A site that mixes exposed aromatic and aliphatic side chains with charged ones poses a chemical problem: a binder has to cover the greasy surface without stranding polar groups away from water. Here the site belongs to phosphoribosylglycinamide formyltransferase 1 from Idiomarina xiamenensis 10-D-4, and the binder is an 88-residue minibinder that meets it mainly through two helices. However plausible, all the structures and binding effects described are computed, not measured.

Target sequence: MRILTAAFTRHYTGKLLNIHPSLLPKYKGINTHQRALDAGDEEHGVSVHFVTEELDGGPVILQAKIPIFAGDEADDLQQRVHEQEYRIYPLVIRWFCADRLRLVNEQVQLDGQTLGAQGYADE

Starting binder: DEDEELTEEDIELLMDIMKKDIKIMQNAIKLAREKKGDDKDEKKEFEEEFKKYKKILKDNAKEIFAFFFDDEEDYNKRIKEFKEILNN

Predicted starting complex, target first:
């Protein structure tokens, strides 16, 4: 797990986005697809979050879920995650560029509304 | 060590994140072009949003690199490398 220096964090808090192939906070770090398979998870996903002190530990802005089917291998999950990345990452970037996203007290706000731990939700 | 300065590893990580961002956005634009082939198109808006994002990344990088690199030659080399990533 990568820990960014305090100097980096001070300069980039609220200014840098990252996309991580898991339903954070699950499976920080590498090899997330195989870890989800090994755990027997029925779903997996991808998270877009602000970069803070811990690389995969910043507050989540938006997640997308994918199913895990019997017989899936890591490459199957990777492909489904990529498809969701192409859908959700541009949306979050659009929010960011339109000044609709803020990071306030380690919490994400979208249009002034504080998001929950899993980020923005249609439900 | 609360007084840690930016490290070379921090800069490389930033470059890796930005390379990933650019790749994902280019693929997203490619998919949007395939689905929005006429002139009344959100692809222009999508491309304009991406251009804005690239500018934000560039401005942030200039600020960070100016803080991190005291040597003008090192700063110019890294800024050039960063701009090359953005222009893909």

Each variant is made from the running best, initially the starting binder. The first change is I24F, in helix 1, where the binder's Ile24 rests against the target's Glu85, Tyr86 and Tyr89. The prediction is that I24F weakens binding. The ring also reaches target Pro90, but binder Met25 loses its contact there, and other packing slips. The larger side chain probably crowds its neighbours.

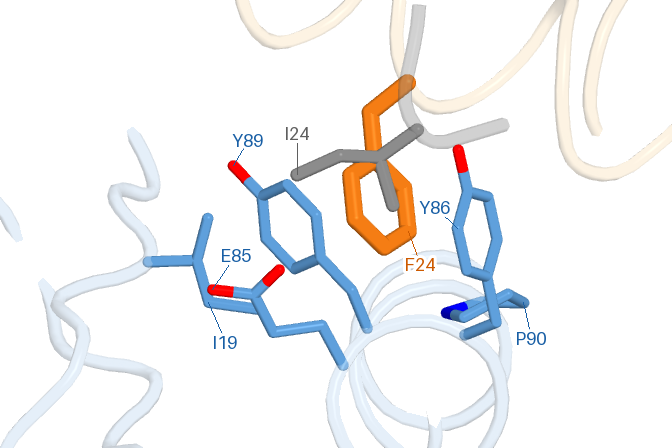
I24F beside target Glu85, Tyr86, Tyr89 and Pro90, with the old side chain gray, the new one orange and target residues blue. Only one of the repeated predictions is pictured each time, with dashes for its possible hydrogen bonds; the discussion ignores those that don't recur across predictions.

N27K replaces an asparagine that lies against target Tyr86 and hydrogen-bonds to it. With this change, binding is predicted to be better. Lysine gives up the hydrogen bond but keeps the packing, and far away binder Phe68 settles onto target Ala7 and His11. Lysine's methylenes may suit the tyrosine ring, though the distant gain could matter too. N27K is carried forward.

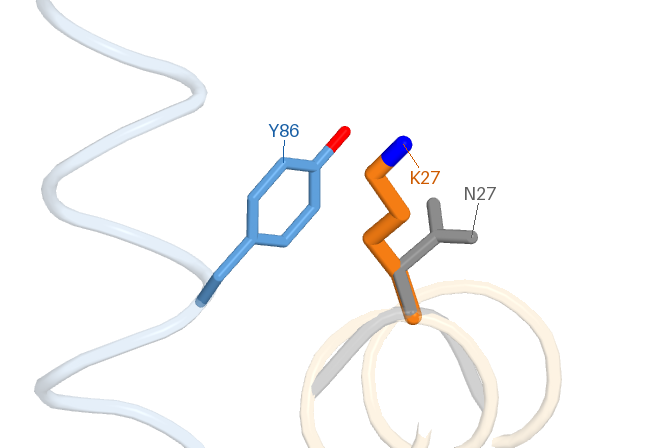
N27K beside target Tyr86.

E4I alters the binder's opening loop, where Glu4 only grazes target Ala7. The modelled effect is a looser hold. Isoleucine lies against target Thr5 and Ala7, but binder Asp10 loses its hydrogen bond to Thr5, and helix 1 loses packing against target Leu4 and Leu16. The loop's gain seems to come at the helix's expense.

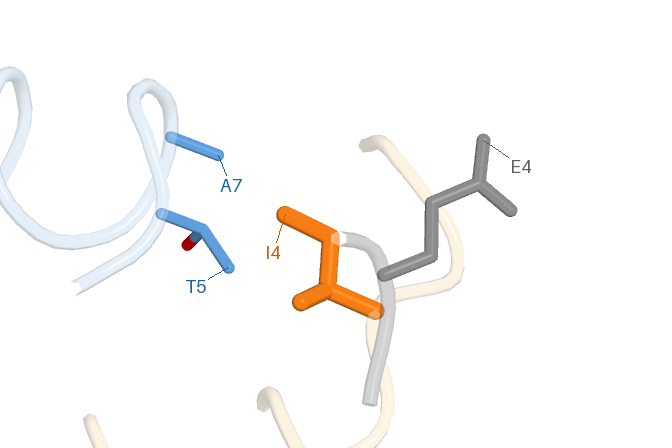
E4I near target Thr5 and Ala7, with the old binder laid onto the new pose.

E63D shortens a helix 2 glutamate that forms a salt bridge with target Lys15. Computed against the running best, the outcome is about flat for binding. Aspartate makes no lasting contact, which suggests that the bridge is worth little, as is common for ion pairs in water. The binder keeps Glu63.

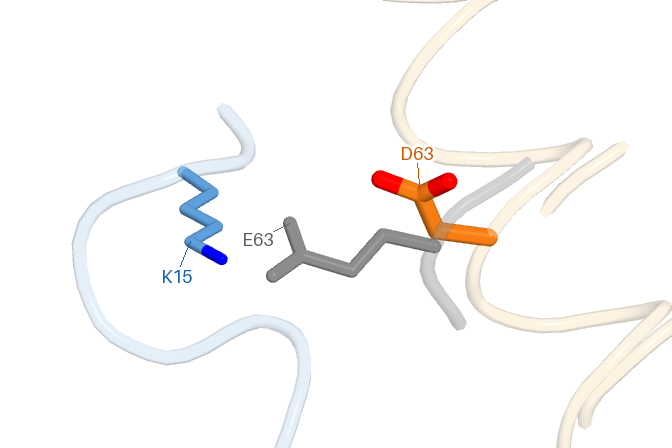
E63D near target Lys15.

L6F changes a loop leucine that leans on target Phe8. In the model, it appears detrimental to binding. The ring spreads over target Ala7, Phe8 and His11, while binder Glu9 loses a backbone hydrogen bond to target Arg2 and helix 2 contacts rearrange. Fitting the extra bulk may disturb how the binder sits.

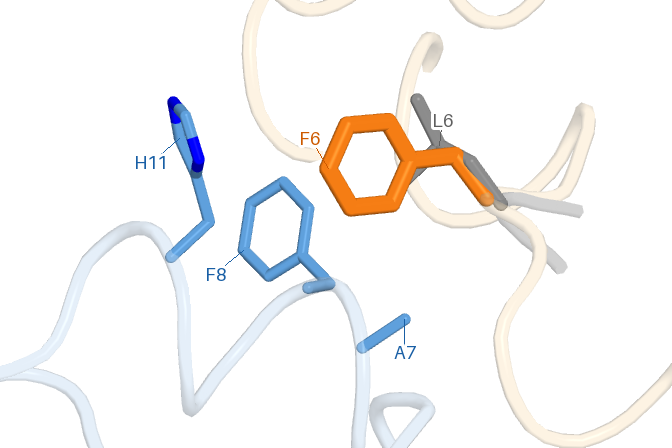
L6F beside target Ala7, Phe8 and His11.

E4Q+L14K changes both Glu4, which brushes target Ala7, and Leu14, which sits in helix 1 against target Phe8, Tyr12 and Leu16. The pair is expected to weaken binding. The binder shifts, its Gln4 hydrogen-bonding to target Thr5 and its Lys14 trading target Leu16 for Val51. A charge in a greasy patch is a likely cost, but neither change is tested alone.

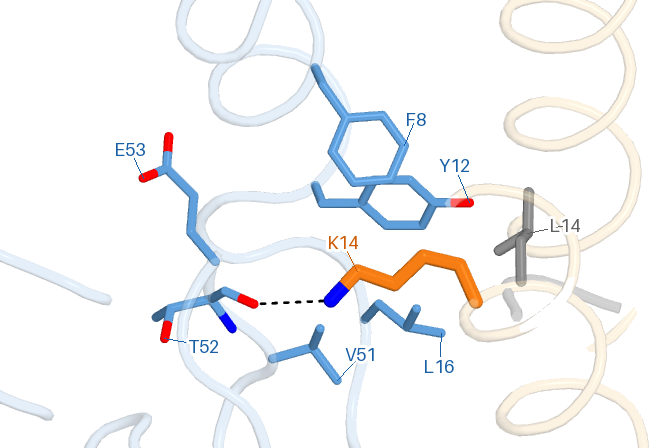
L14K among target Phe8, Tyr12, Leu16 and Val51.

I24V+A28L shrinks Ile24, now against target Tyr86 and Tyr89, and enlarges Ala28, which skims target Tyr86 and Pro90. If both are made, predicted binding is poorer. Valine keeps only Tyr89, while leucine covers Tyr86 and Pro90, and binder Met25 loses Pro90. Moving bulk one turn along the helix seems a poor trade, although either change could be responsible.

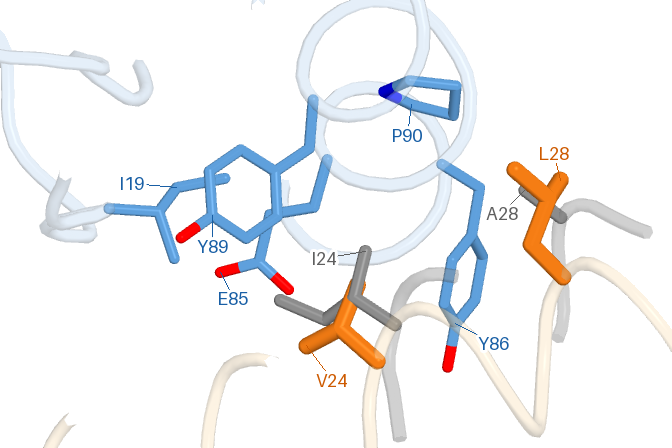
I24V+A28L beside target Tyr86, Tyr89 and Pro90.

D3K+D10E changes Asp3, a loop residue scarcely touching target Ala7, and Asp10, which hydrogen-bonds to target Thr5 and lies against it and Phe8. The computed hold on the target is tighter. Binder Lys3 finds no steady partner, while Glu10 keeps the aspartate's contacts and adds a hydrogen bond to the Thr5 backbone. The longer reach plausibly helps, but a charge effect from Lys3 cannot be excluded. Both changes are carried forward.

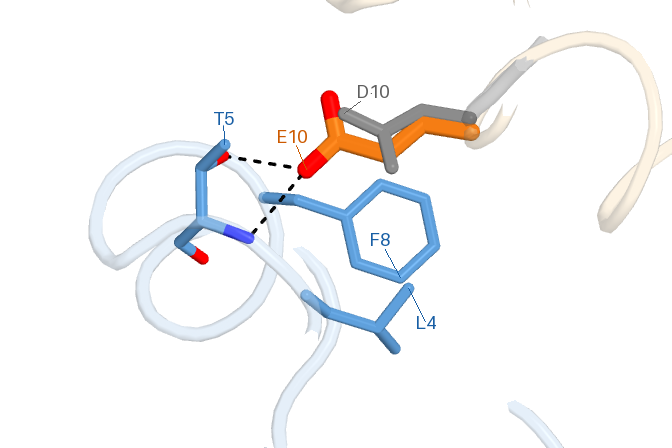
D10E beside target Leu4, Thr5 and Phe8.

L13F replaces a helix 1 leucine that touches target Leu4 and Leu55. It appears beneficial to predicted binding. The ring lies against target Arg2, Leu4, Phe8 and Val51, and probably fills this largely nonpolar patch more completely than leucine does. Phe13 joins the running best.

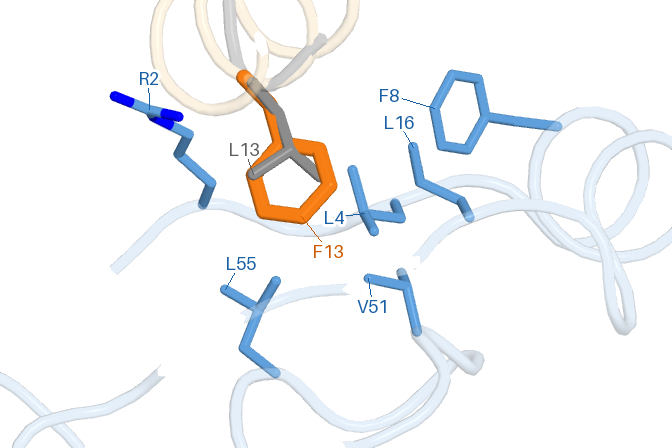
L13F among target Arg2, Leu4, Phe8, Val51 and Leu55.

L14F makes the same swap next door, where binder Leu14 meets target Phe8, Tyr12 and Leu16. The model suggests that it weakens binding. The ring keeps Phe8 and Leu16 but loses Tyr12, and a distant salt bridge from binder Glu45 to target Arg94 disappears. This spot may favor a more compact side chain.

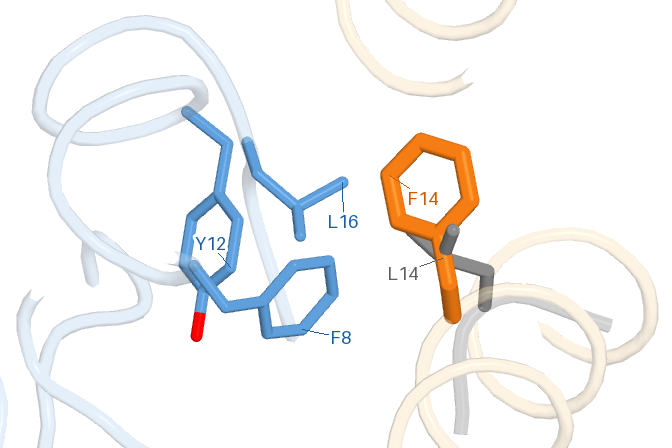
L14F beside target Phe8, Tyr12 and Leu16.

F13H exchanges the ring that contacts target Arg2, Leu4, Phe8 and Val51 for an imidazole. With it, binding is expected to be far poorer. Histidine hydrogen-bonds to Arg2 and touches target Leu4 and Leu55, but leaves Phe8 and Val51. Taken with the leucine result, this suggests that the position rewards a large nonpolar surface, for which a hydrogen bond is no substitute.

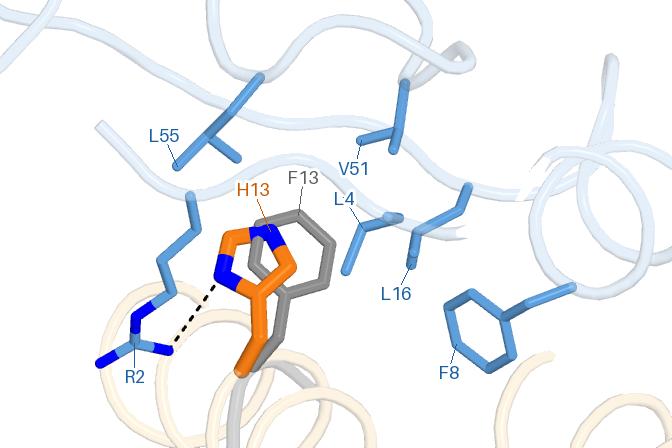
F13H among target Arg2, Leu4, Phe8, Val51 and Leu55.

L31Y changes a leucine farther along helix 1 that rests on target Tyr86. The predicted hold is looser. Tyrosine keeps that contact and reaches target Glu83, but binder Ile24 comes off Tyr86. A gain at the edge may be costing more useful packing nearer the centre.

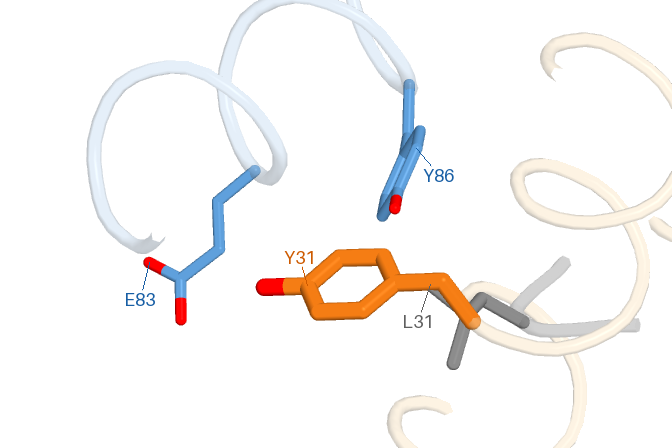
L31Y beside target Glu83 and Tyr86.

D16N+I24M alters Asp16, which has no steady partner at this stage, and Ile24, which meets target Glu85, Tyr86 and Tyr89. Computed against the running best, the outcome is strongly negative for binding. Asparagine stays unengaged and methionine keeps the same neighbours, while binder Ala28 loses Tyr86 and binder Glu45 loses its bridge to target Arg94. This variant alone cannot apportion the blame.

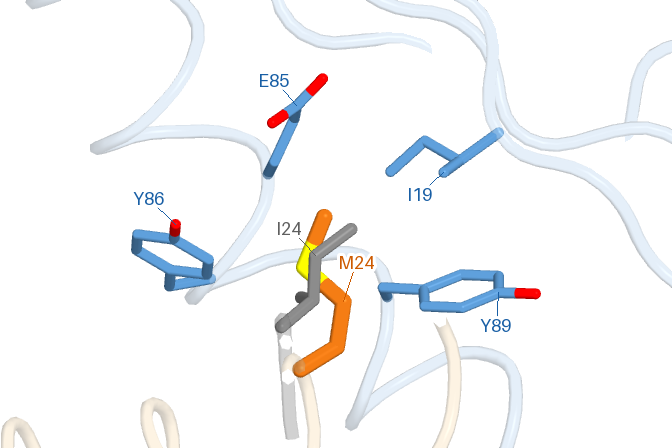
I24M, from D16N+I24M, beside target Ile19, Glu85, Tyr86 and Tyr89.

I24M by itself replaces that same isoleucine against target Glu85, Tyr86 and Tyr89. It appears highly detrimental to modelled binding, so a large loss does not require D16N. Methionine's partners are again the same and do not explain the result, though binder Glu10 and Leu14 lose packing elsewhere. Since variants with phenylalanine and valine also fall short, isoleucine's particular size and branched shape may be what fits.

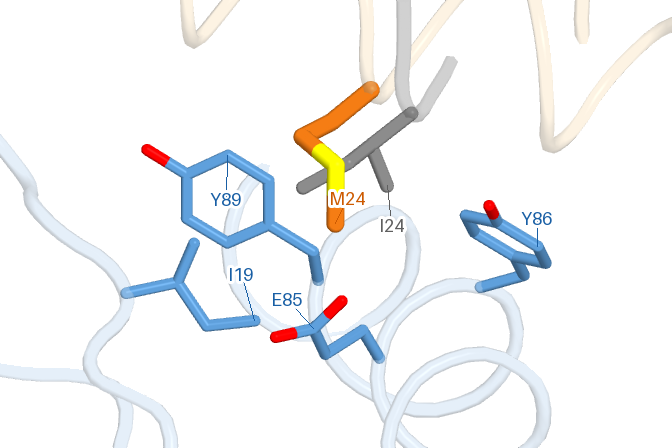
I24M alone beside target Ile19, Glu85, Tyr86 and Tyr89.

L14P puts proline in place of the leucine touching target Phe8, Tyr12 and Leu16. The prediction is that it leaves binding about unchanged. Proline loses Leu16 but retains Phe8 and Tyr12. Compact, uncharged contact with those rings may be enough, which neither lysine nor phenylalanine offers. Proline usually strains a helix, so this tolerance deserves caution. The binder keeps Leu14.

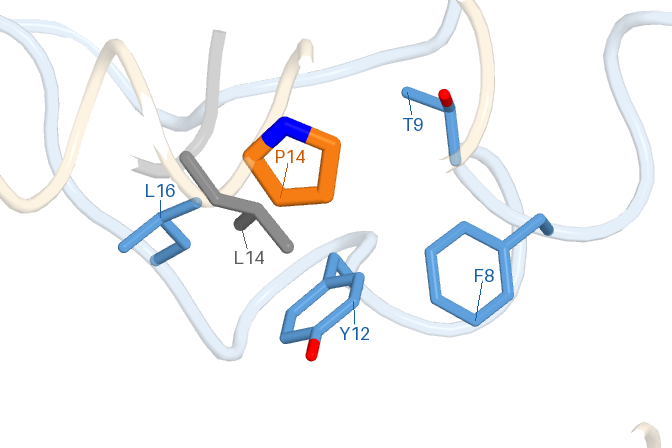
L14P beside target Phe8, Thr9, Tyr12 and Leu16.

E12M+F67A changes Glu12, which has no lasting target contact, and Phe67, which lies in helix 2 against target His11. If both are made, binding is predicted to be poorer. Methionine finds no partner, alanine hardly reaches His11, and binder Glu45 loses its salt bridge. Removing the ring is the likelier cause, though it is not isolated.

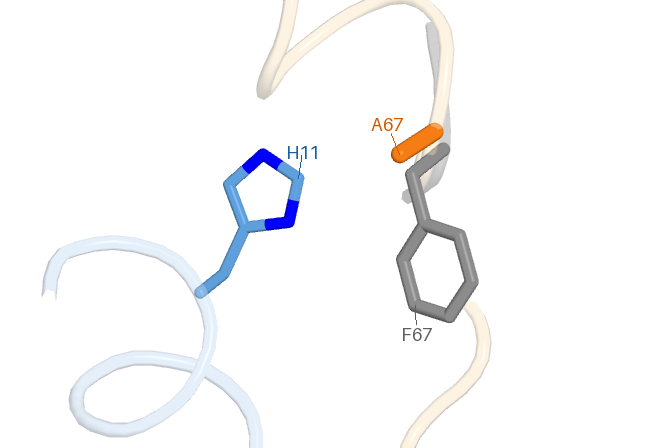
F67A beside target His11.

F68L replaces the neighbouring phenylalanine, which covers target Ala7 and His11. The computed hold is much looser. Leucine makes no steady contact with the target, suggesting that the ring's reach and flat face are needed to span the gap.

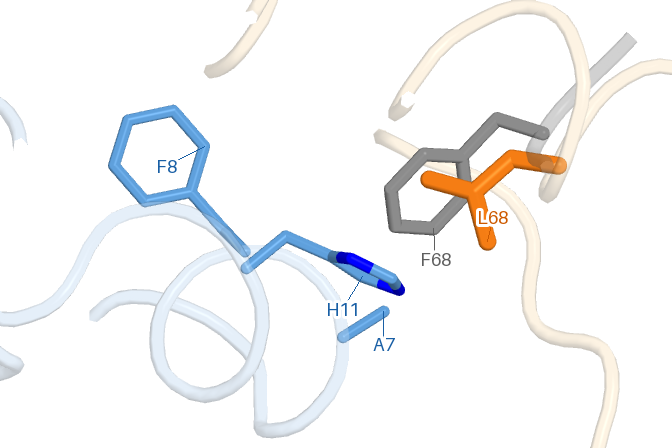
F68L near target Ala7, Phe8 and His11.

F46Y adds a hydroxyl to a helix 2 ring that sits on target Pro90. Computed against the running best, the outcome is positive for binding. Tyrosine stays on Pro90, while binder Met25 gains target Tyr89 and binder Tyr53 gains target Leu17. The hydroxyl shows no hydrogen bond to the target, so the benefit may come from a subtle reseating. F46Y is kept.

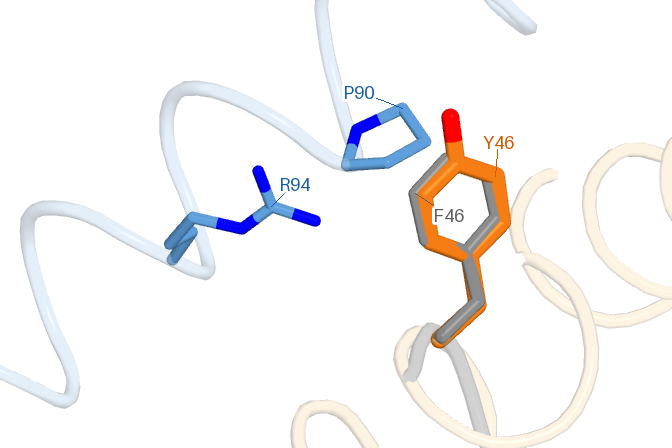
F46Y beside target Pro90 and Arg94.

The overall best design carries D3K+D10E+L13F+N27K+F46Y. Its predicted binding is far better than that of the starting binder, and its interface is modelled with confidence.

Final binder: DEKEELTEEEIEFLMDIMKKDIKIMQKAIKLAREKKGDDKDEKKEYEEEFKKYKKILKDNAKEIFAFFFDDEEDYNKRIKEFKEILNN

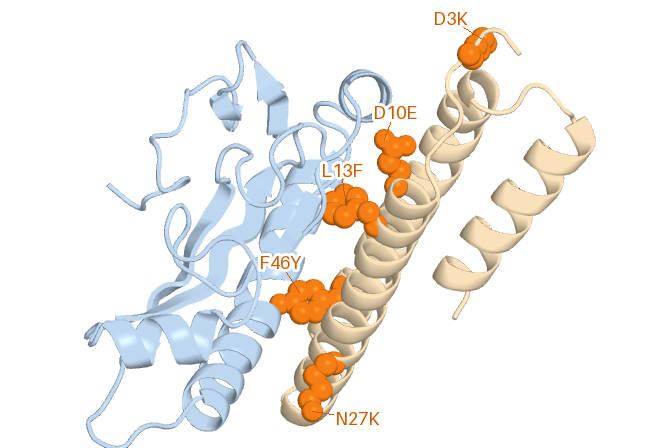
The whole final complex, with the target pale blue, the binder pale orange and side chains that differ from the start as orange spheres.

The predictions favor a binder whose helix 1 presents closely fitted nonpolar side chains: phenylalanine at 13 against target Leu4, Phe8, Val51 and Leu55, a compact uncharged residue at 14 against target Phe8 and Tyr12, and isoleucine at 24 against target Tyr86 and Tyr89. Flanking these, they favor lysine at 27 along Tyr86 and glutamate at 10, tested only with Lys3, reaching target Thr5. Binder Lys20 and Asp21 supply hydrogen bonds in between, though their worth is untested.

On helix 2, the predictions favor aromatic rings: tyrosine at 46 on target Pro90, and phenylalanine at 68, and probably 67, around target His11. They argue against a polar ring at binder position 13, phenylalanine or probably a charge at 14, reshaping Ile24 and trimming Phe68. Greasier or bulkier side chains at 4, 6 and 31 also fare poorly in the model, where each gains local contact while giving up contacts elsewhere.